# Changing a minibinder against an ABC transporter substrate-binding protein

The target is an ABC transporter substrate-binding protein, a kind of protein that captures a molecule and delivers it to a membrane transporter.

Target sequence: MFMRRSFTVALTAALGLGVTACGSENGRTDDGRVQTLASFYPMQYALERIGGPDVTVKNLTKAGQEPHDVELTPRQVASVADARLIVYAKGFQASVDDAVASSAKAGRALDVSPQADLDLTAEEEGHHDESEHEHASHAGGSDPHFWLDPVRYKAVVQAIGDRLAKDDPEHADGYHTRTASLVKDLDALDAEYRGGLAHCTNRTIVTGHEAFAYLAARYGLTQRGASGVSPEAEPTPAQLSSISDYVKKNKVTTIYAETLVSPKVAQTIASQTGARVDVLDPIEGLTDASKGSDYLAVMRSNLATLKKGQGCS

The site spans helices and loops, mixing small nonpolar side chains with polar and acidic ones. A 68-residue minibinder meets it with two helices.

Starting binder sequence: GLTPKERRDAELALRVLQKQYALLKRAFEDTVNAPDAGSPRNRSRARRLFAQMEIVSGYIQELIAALA

Predicted complex (target, then binder):
Amino acid sequence: MFMRRSFTVALTAALGLGVTACGSENGRTDDGRVQTLASFYPMQYALERIGGPDVTVKNLTKAGQEPHDVELTPRQVASVADARLIVYAKGFQASVDDAVASSAKAGRALDVSPQADLDLTAEEEGHHDESEHEHASHAGGSDPHFWLDPVRYKAVVQAIGDRLAKDDPEHADGYHTRTASLVKDLDALDAEYRGGLAHCTNRTIVTGHEAFAYLAARYGLTQRGASGVSPEAEPTPAQLSSISDYVKKNKVTTIYAETLVSPKVAQTIASQTGARVDVLDPIEGLTDASKGSDYLAVMRSNLATLKKGQGCS
Amino acid sequence: GLTPKERRDAELALRVLQKQYALLKRAFEDTVNAPDAGSPRNRSRARRLFAQMEIVSGYIQELIAALA
């Protein structure tokens, strides 16, 4: 297995630590750019949009990796100690929370969870339940999916912009200008969602991954979980029966998976329940399968999908 | 053969990952000892936690070897 090569290869692969060590003591590159870490994609997108040419951004969560389950490599743990600024949402990724608490230099971490206004309780989703890692203690934590509400995400974007301007005052005007631009884009996105979801024949969204509570609350929808709608596994006969009953009771035409399911899974659900499967992307990471090149594009694709699935005019 | 920075980084990573392993292990034990441990939900969660423990254990072993 290439992952289990010799410790000599692992030490040689840690040459990435040597590359990141260039300028690591003050958290700047040799050409003066602020070295930042994003815990996962929504933080990365904000840092890239706001920081522009004045920052570098590394993401602790690889594309396609489940953010709730991420375990940091030794290089990533070391990078937390070296970053000028790490932006994260406390309570979302237990491994990131622990690395920040143990490793980040004083004043170099920004927890955006206060600006995210996390006032909803996480729903149970079996093995996607955040309970064990979110608090290092127990279940029942807040739903962390704030970035799917453009209004909550806007507050987080503003906090990131203000922090960069404070930490790097030489480039503050650029940070403020790019922050204002992203805020304007999020205001437009919010208006598109409010208008696009104003008149729907069905206001219940049925999701395999219950990431959409804040989006639903913002725009007058209700999220319901559907066990067995997973990109990785076929639903059991019991799950299909439960889905079929739910589809009939709530007059559901569309069930939303977090990413593309196999044609076989989609055909099974359609033939056994009458509902089609479409994709509602929680934007936890950007991959080649994403329907858009960035957060805004994927959110607009999600809106188009919701309008179709919920019969909105 | 580590540089002073490489040794410092490895020692820090070892401490952080050992803490994370302990937390994963506690969560795994709580899951397998729960009254409903046999439920499909908790069996799946136990498998996931065990897989995460194996990943973190692998990193710990690499770091121990590198620091020896």

All structures and binding outcomes here come from computation, not experiment. Each mutant is made from the current lead, the best design so far, and compared with it. The starting design is the first lead.

## Tyr59Leu

What happens when leucine replaces Tyr59 on the binder's second helix?

Prediction: The mutant is expected to be a far weaker binder. Tyr59 rests against the target's Thr73 and Pro74, whereas with leucine the binder cannot be placed reliably. Aromatic rings often stack well on proline, and a smaller, branched side chain probably cannot supply that flat surface.

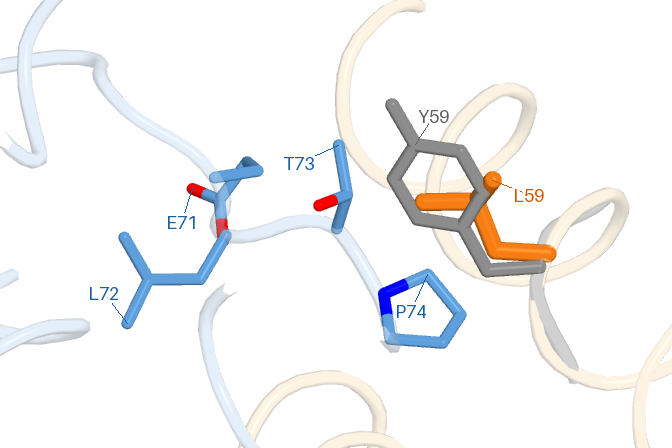
Tyr59Leu is overlaid on the earlier pose near target Thr73 and Pro74, with the old side chain gray, the new one orange and target residues blue. Here and below, any dashes link polar atoms that lie close in one sampled model; some don't hold up in repeat predictions, and the text doesn't count them.

## Arg45Lys

Does it matter whether position 45 on the second helix holds arginine or lysine?

Prediction: The two come out about level, and the lead stays. Arg45 has no lasting partner on the target. Lysine keeps the positive charge and only grazes target Glu134 and Ala136, while a shift in pose brings binder Gln52 against target Asp69.

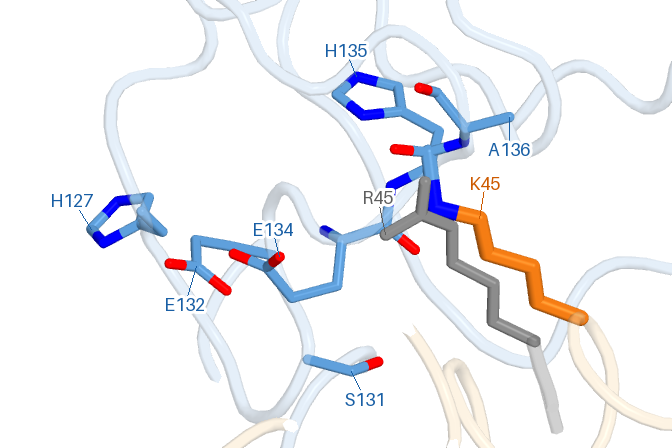
Arg45Lys is shown with target residues including Glu132, Glu134 and Ala136.

## Glu62Ser

How does the binder fare with a small, neutral serine in place of Glu62 on the second helix?

Prediction: It comes out far behind. Glu62 only brushes the target's Met3 and Ala10, yet the serine mutant has no dependable modelled pose. Such light contacts do not explain the loss, though serine's lower tendency to form a helix may contribute.

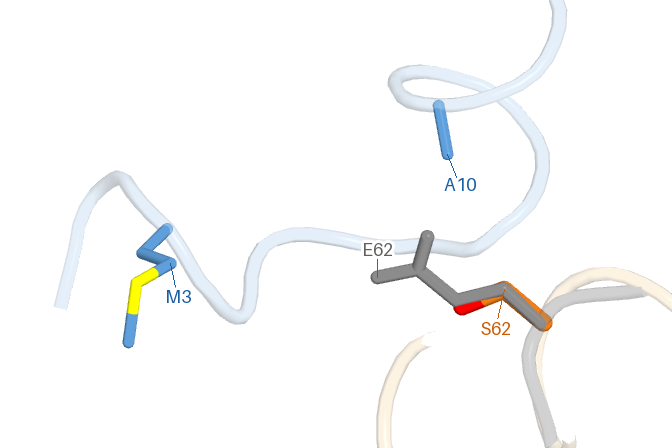
Glu62Ser is overlaid on the earlier pose beside target Met3 and Ala10.

## Leu12Val

On the first helix, what follows from shortening Leu12 to valine?

Prediction: This mutant is predicted to bind more weakly. Both side chains lie against target Ser103, but the pose moves and binder Arg41 loses its salt bridge to target Glu124. Valine branches close to the backbone and may seat the helix less well; the contacts leave the cause unsettled.

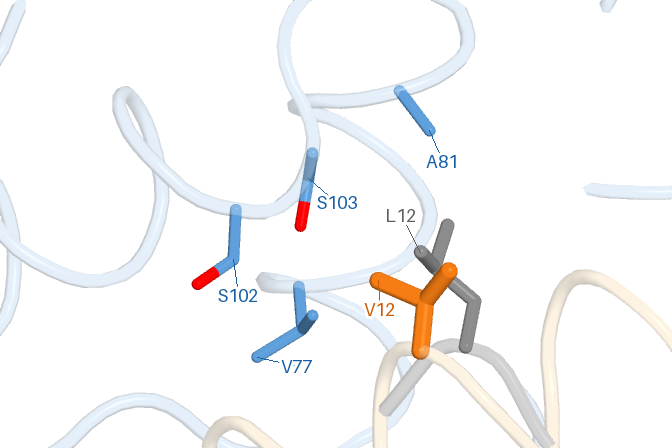
Leu12Val appears with target Val77, Ala81, Ser102 and Ser103.

## Arg41Val

What if Arg41 on the second helix becomes a short, nonpolar valine?

Prediction: The mutant comes out ahead and becomes the current lead. Arg41 forms a salt bridge with target Glu124, while valine, in a shifted pose, only skims target Glu234 and Thr236. Those faint contacts hardly account for the gain. Perhaps removing the long, charged side chain lets the rest of the binder settle better.

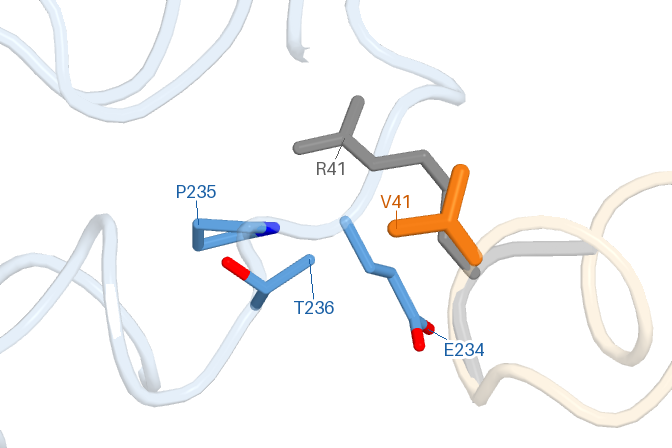
Arg41Val is shown near target Glu234, Pro235 and Thr236, with the old binder overlaid on the new pose.

## Leu23Lys

With Val41 carried forward, what does lysine do in place of Leu23 on the first helix?

Prediction: The mutant is expected to be a stronger binder and takes over as the lead. Leucine scarcely reaches target Asp98. As the pose adjusts, lysine lies against that aspartate and forms a salt bridge with it. The likely benefit is that an acidic group now faces a complementary charge instead of a hydrocarbon.

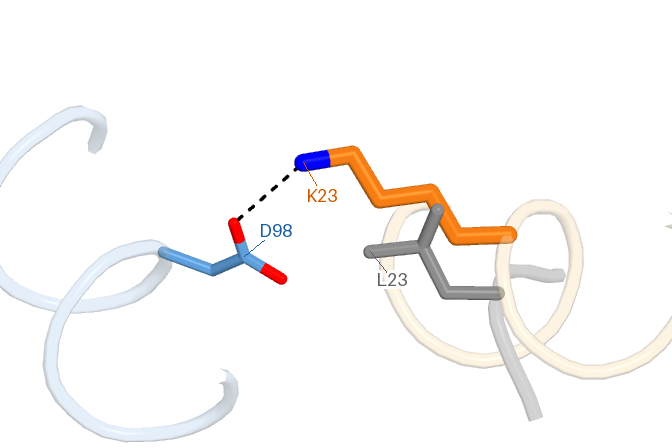
Leu23Lys is drawn beside target Asp98.

## Glu6Asp

The lead now carries Val41 and Lys23. How does it respond when Glu6, early in the first helix, becomes aspartate?

Prediction: Binding is expected to stay about the same, so the change is not kept. The pose moves, but neither acid makes a persistent contact with the target, which may be why the difference in length matters little.

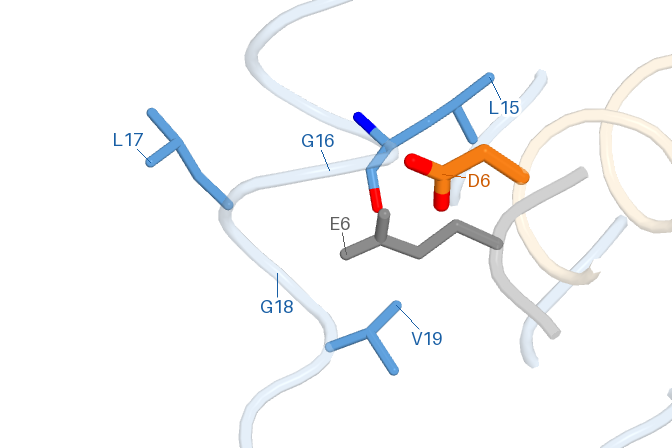
Glu6Asp is shown with the target stretch from Leu15 to Val19.

## Val16Leu

What is the effect of enlarging Val16 on the first helix to leucine?

Prediction: The mutant is predicted to bind far more weakly. Valine nestles against target Val77 and Ala99. Leucine keeps these neighbors and also reaches target Asp98, with a shift in pose. The space probably suits a compact side chain, so extra bulk may displace the helix.

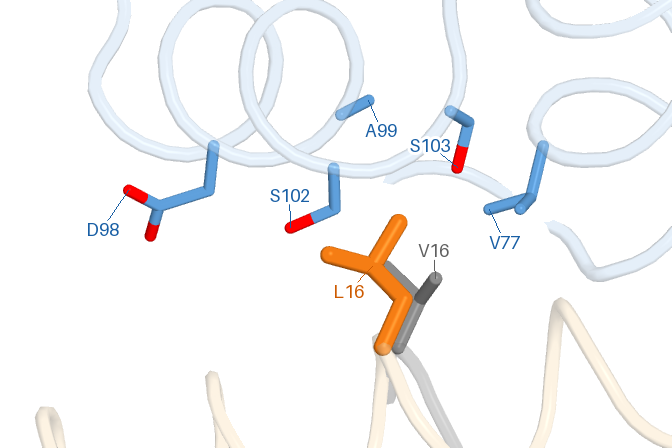
Val16Leu appears among target Val77, Asp98, Ala99, Ser102 and Ser103.

## Glu54Asp

On the second helix, what comes of exchanging Glu54 for aspartate?

Prediction: The mutant is roughly tied with the current lead, which stays. The change shortens the side chain and preserves its negative charge. Although the pose shifts, neither version steadily engages the target, so there seems to be little to gain or lose.

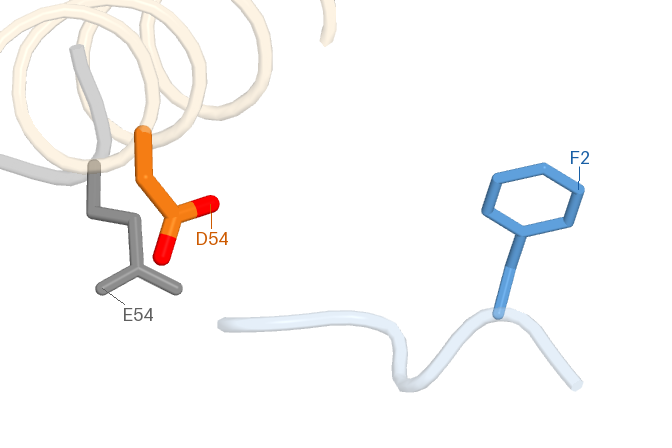
Glu54Asp is drawn with target Phe2.

## Val16Met

How does a flexible, unbranched methionine fare at position 16 of the first helix?

Prediction: It comes out far behind. Methionine retains valine's contacts with target Val77 and Ala99 and extends to Asp98 and Ser102. In the altered pose, binder Glu6 hydrogen-bonds to the backbone of target Gly16, and binder Glu62 meets target Phe7. Leucine and methionine both add contacts and both lose, suggesting that fit matters more here than reach.

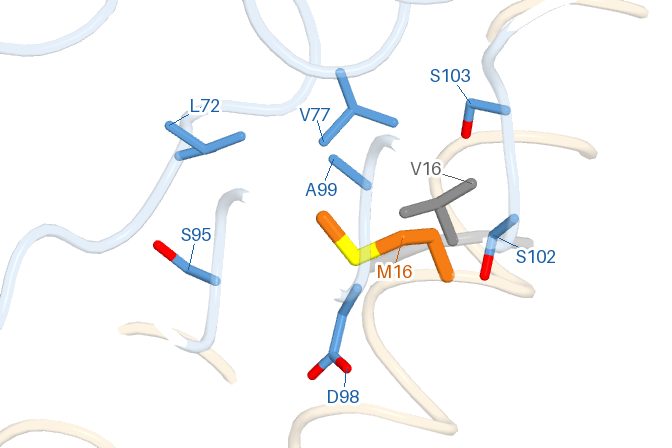
Val16Met is shown with target residues including Val77, Asp98, Ala99 and Ser102.

## Gln20Arg

What happens when the neutral Gln20 on the first helix becomes arginine?

Prediction: The mutant is predicted to bind far more tightly and becomes the new lead. Glutamine rests on target Ser95. Arginine lies along target Ala94, Ser95 and Asp98 and forms salt bridges with Glu71 and Asp98. Its long side chain and broad, positively charged tip appear well suited to linking acids from separate parts of the target.

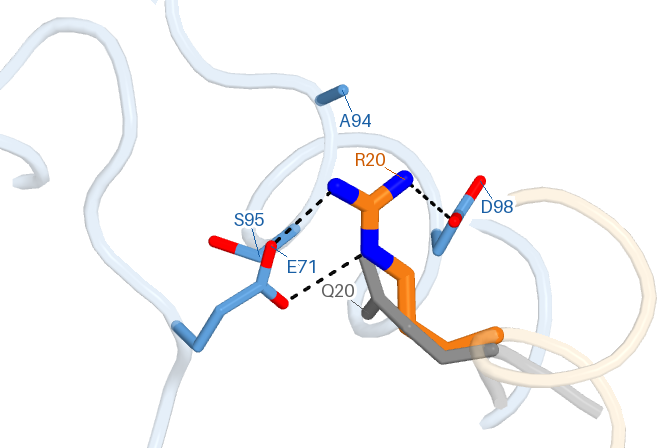
Gln20Arg appears with target Glu71, Ala94, Ser95 and Asp98.

## Arg47Ala

With Arg20 joining Lys23 and Val41, what does trimming Arg47 on the second helix to alanine do?

Prediction: Expected binding is essentially unchanged, and the lead holds. Neither residue keeps steady contact with the target, though the pose moves. This arginine's charge and length seem to contribute little to the interface.

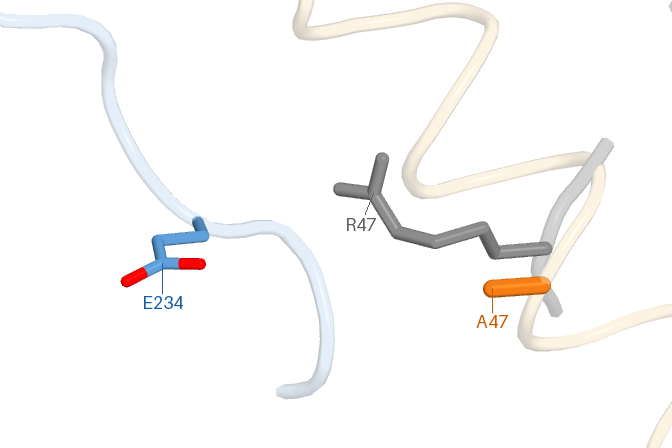
Arg47Ala is drawn with target Glu234.

## Gln52Arg

How does arginine compare with glutamine at position 52 of the second helix?

Prediction: They come out about even, so Gln52 stays. Glutamine touches and hydrogen-bonds to target Glu71. Arginine lies against target Asp69 and Glu71 and forms salt bridges with them and with Glu132, while the shifted pose pairs binder Arg48 with target Asp129. The contacts alone do not explain the tie. The cost of drawing charged groups out of water may offset their attraction.

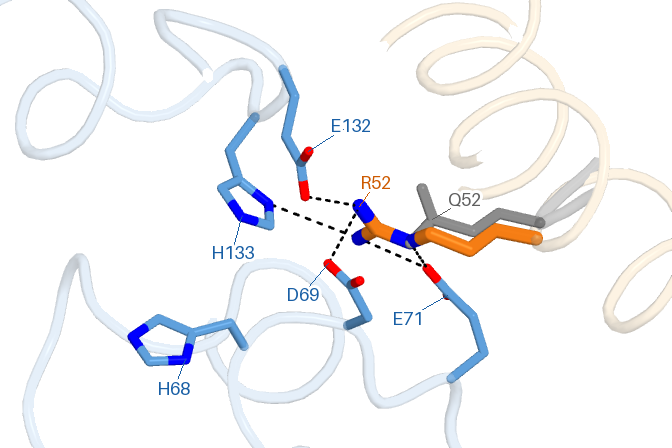
Gln52Arg is shown with target residues including Asp69, Glu71 and Glu132.

## Arg20Lys

What follows from exchanging Arg20 on the first helix for lysine?

Prediction: The mutant is expected to be a much weaker binder. Arginine bridges target Glu71 and Asp98. In a shifted pose, lysine keeps the Asp98 salt bridge and hydrogen-bonds to target Ser95, but loses the Glu71 link and the packing against Ala94 and Asp98. Positive charge alone appears insufficient, since neither lysine nor the original glutamine spans these acids.

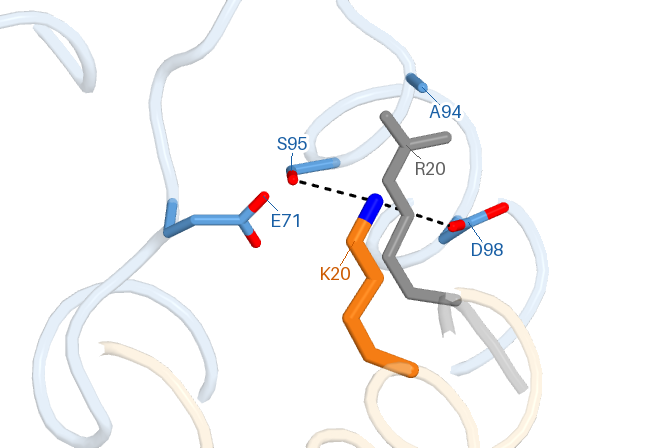
Arg20Lys appears with target Glu71, Ala94, Ser95 and Asp98.

## Arg48Phe

What if an aromatic phenylalanine replaces Arg48 on the second helix?

Prediction: The mutant is predicted to bind about as well as the lead and is not carried forward. Arginine forms a salt bridge with target Asp69 and leans on Glu232. Phenylalanine rests against Asp69, and the adjusted pose lets binder Gln52 hydrogen-bond to that residue's backbone. These contacts may compensate for the lost charge pair.

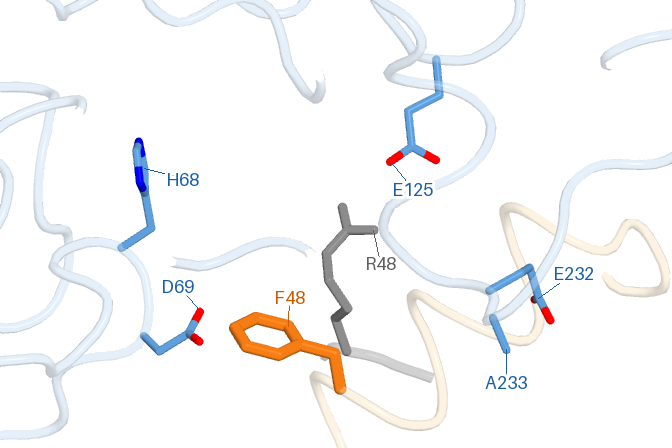
Arg48Phe is drawn with target residues including His68, Asp69 and Glu232.

## Ala13Trp

How does the binder respond to tryptophan in place of Ala13 on the first helix?

Prediction: It falls far behind the current lead. Alanine sits against target Pro74 and Val77, whereas tryptophan meets target Leu17, Val77 and Ala78. The pose changes, binder Lys5 loses its salt bridge to target Asp82, and binder Asp9 leaves target Ala78. The large ring probably pries this part of the helix away, a cost apparently not repaid by separating Asp9 from the like-charged Asp82.

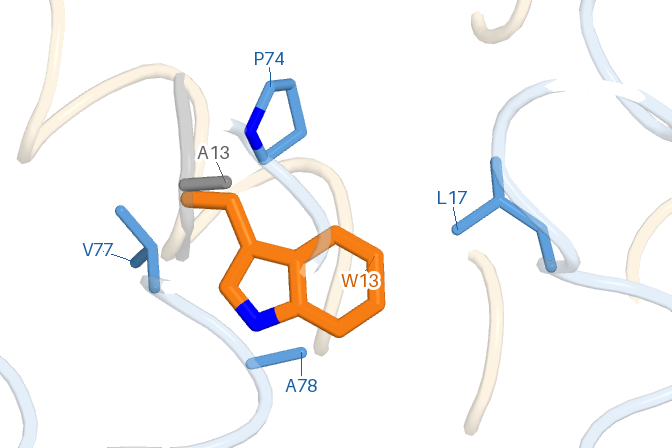
Ala13Trp is shown with target Leu17, Pro74, Val77 and Ala78, with the old binder overlaid on the new pose.

## Arg45Asp

What does reversing the charge at position 45 of the second helix do?

Prediction: The mutant comes out about level, leaving the lead in place. Neither arginine nor aspartate holds a steady contact with the target. Together with the earlier lysine mutant, this suggests that charge matters little at this position.

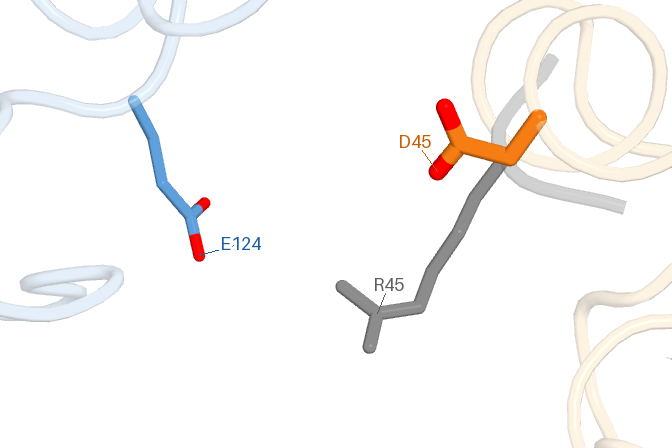
Arg45Asp is drawn with target Glu124.

## The design with Gln20Arg, Leu23Lys and Arg41Val

The best design overall carries these three changes. Its interface is modelled with confidence, and it is predicted to bind far more tightly than the starting design.

Final binder sequence: GLTPKERRDAELALRVLQKRYAKLKRAFEDTVNAPDAGSPVNRSRARRLFAQMEIVSGYIQELIAALA

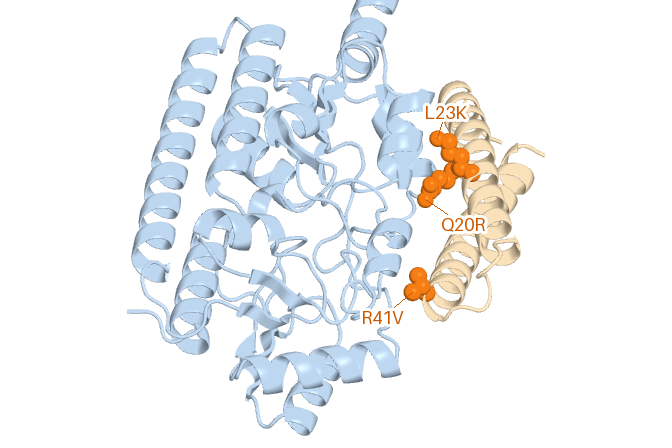
The whole final complex shows the target in pale blue and the binder in pale orange, with the changed side chains Arg20, Lys23 and Val41 as orange spheres.

## What this target wants from a binder

The predictions favor precisely placed positive charge on the binder's first helix: arginine at 20 to span target Glu71 and Asp98, and lysine at 23 to pair with Asp98. They also favor compact nonpolar residues facing the patch around target Pro74 and Val77, namely Ala13 and Val16, with the ring of Tyr59 meeting Pro74 from the second helix.

Other modelled contacts were not tested by direct changes. Binder Leu17 and Leu63 rest on target Pro74, binder Ile55 and Val56 lie against target Glu71, and binder Lys5 pairs with target Asp82.

Binder positions 48 and 52 contact the target's acidic loop at Asp69 and Glu71 but tolerate the replacements tried, as do the peripheral positions 6, 45, 47 and 54. For less clear reasons, the predictions prefer valine to arginine at 41, leucine to valine at 12, and glutamate to serine at 62.

The predictions argue against added bulk at 13 or 16, lysine at 20 and leucine at 59. Extra contacts or salt bridges alone do not ensure a predicted gain; the side chain's shape apparently has to suit its place as well.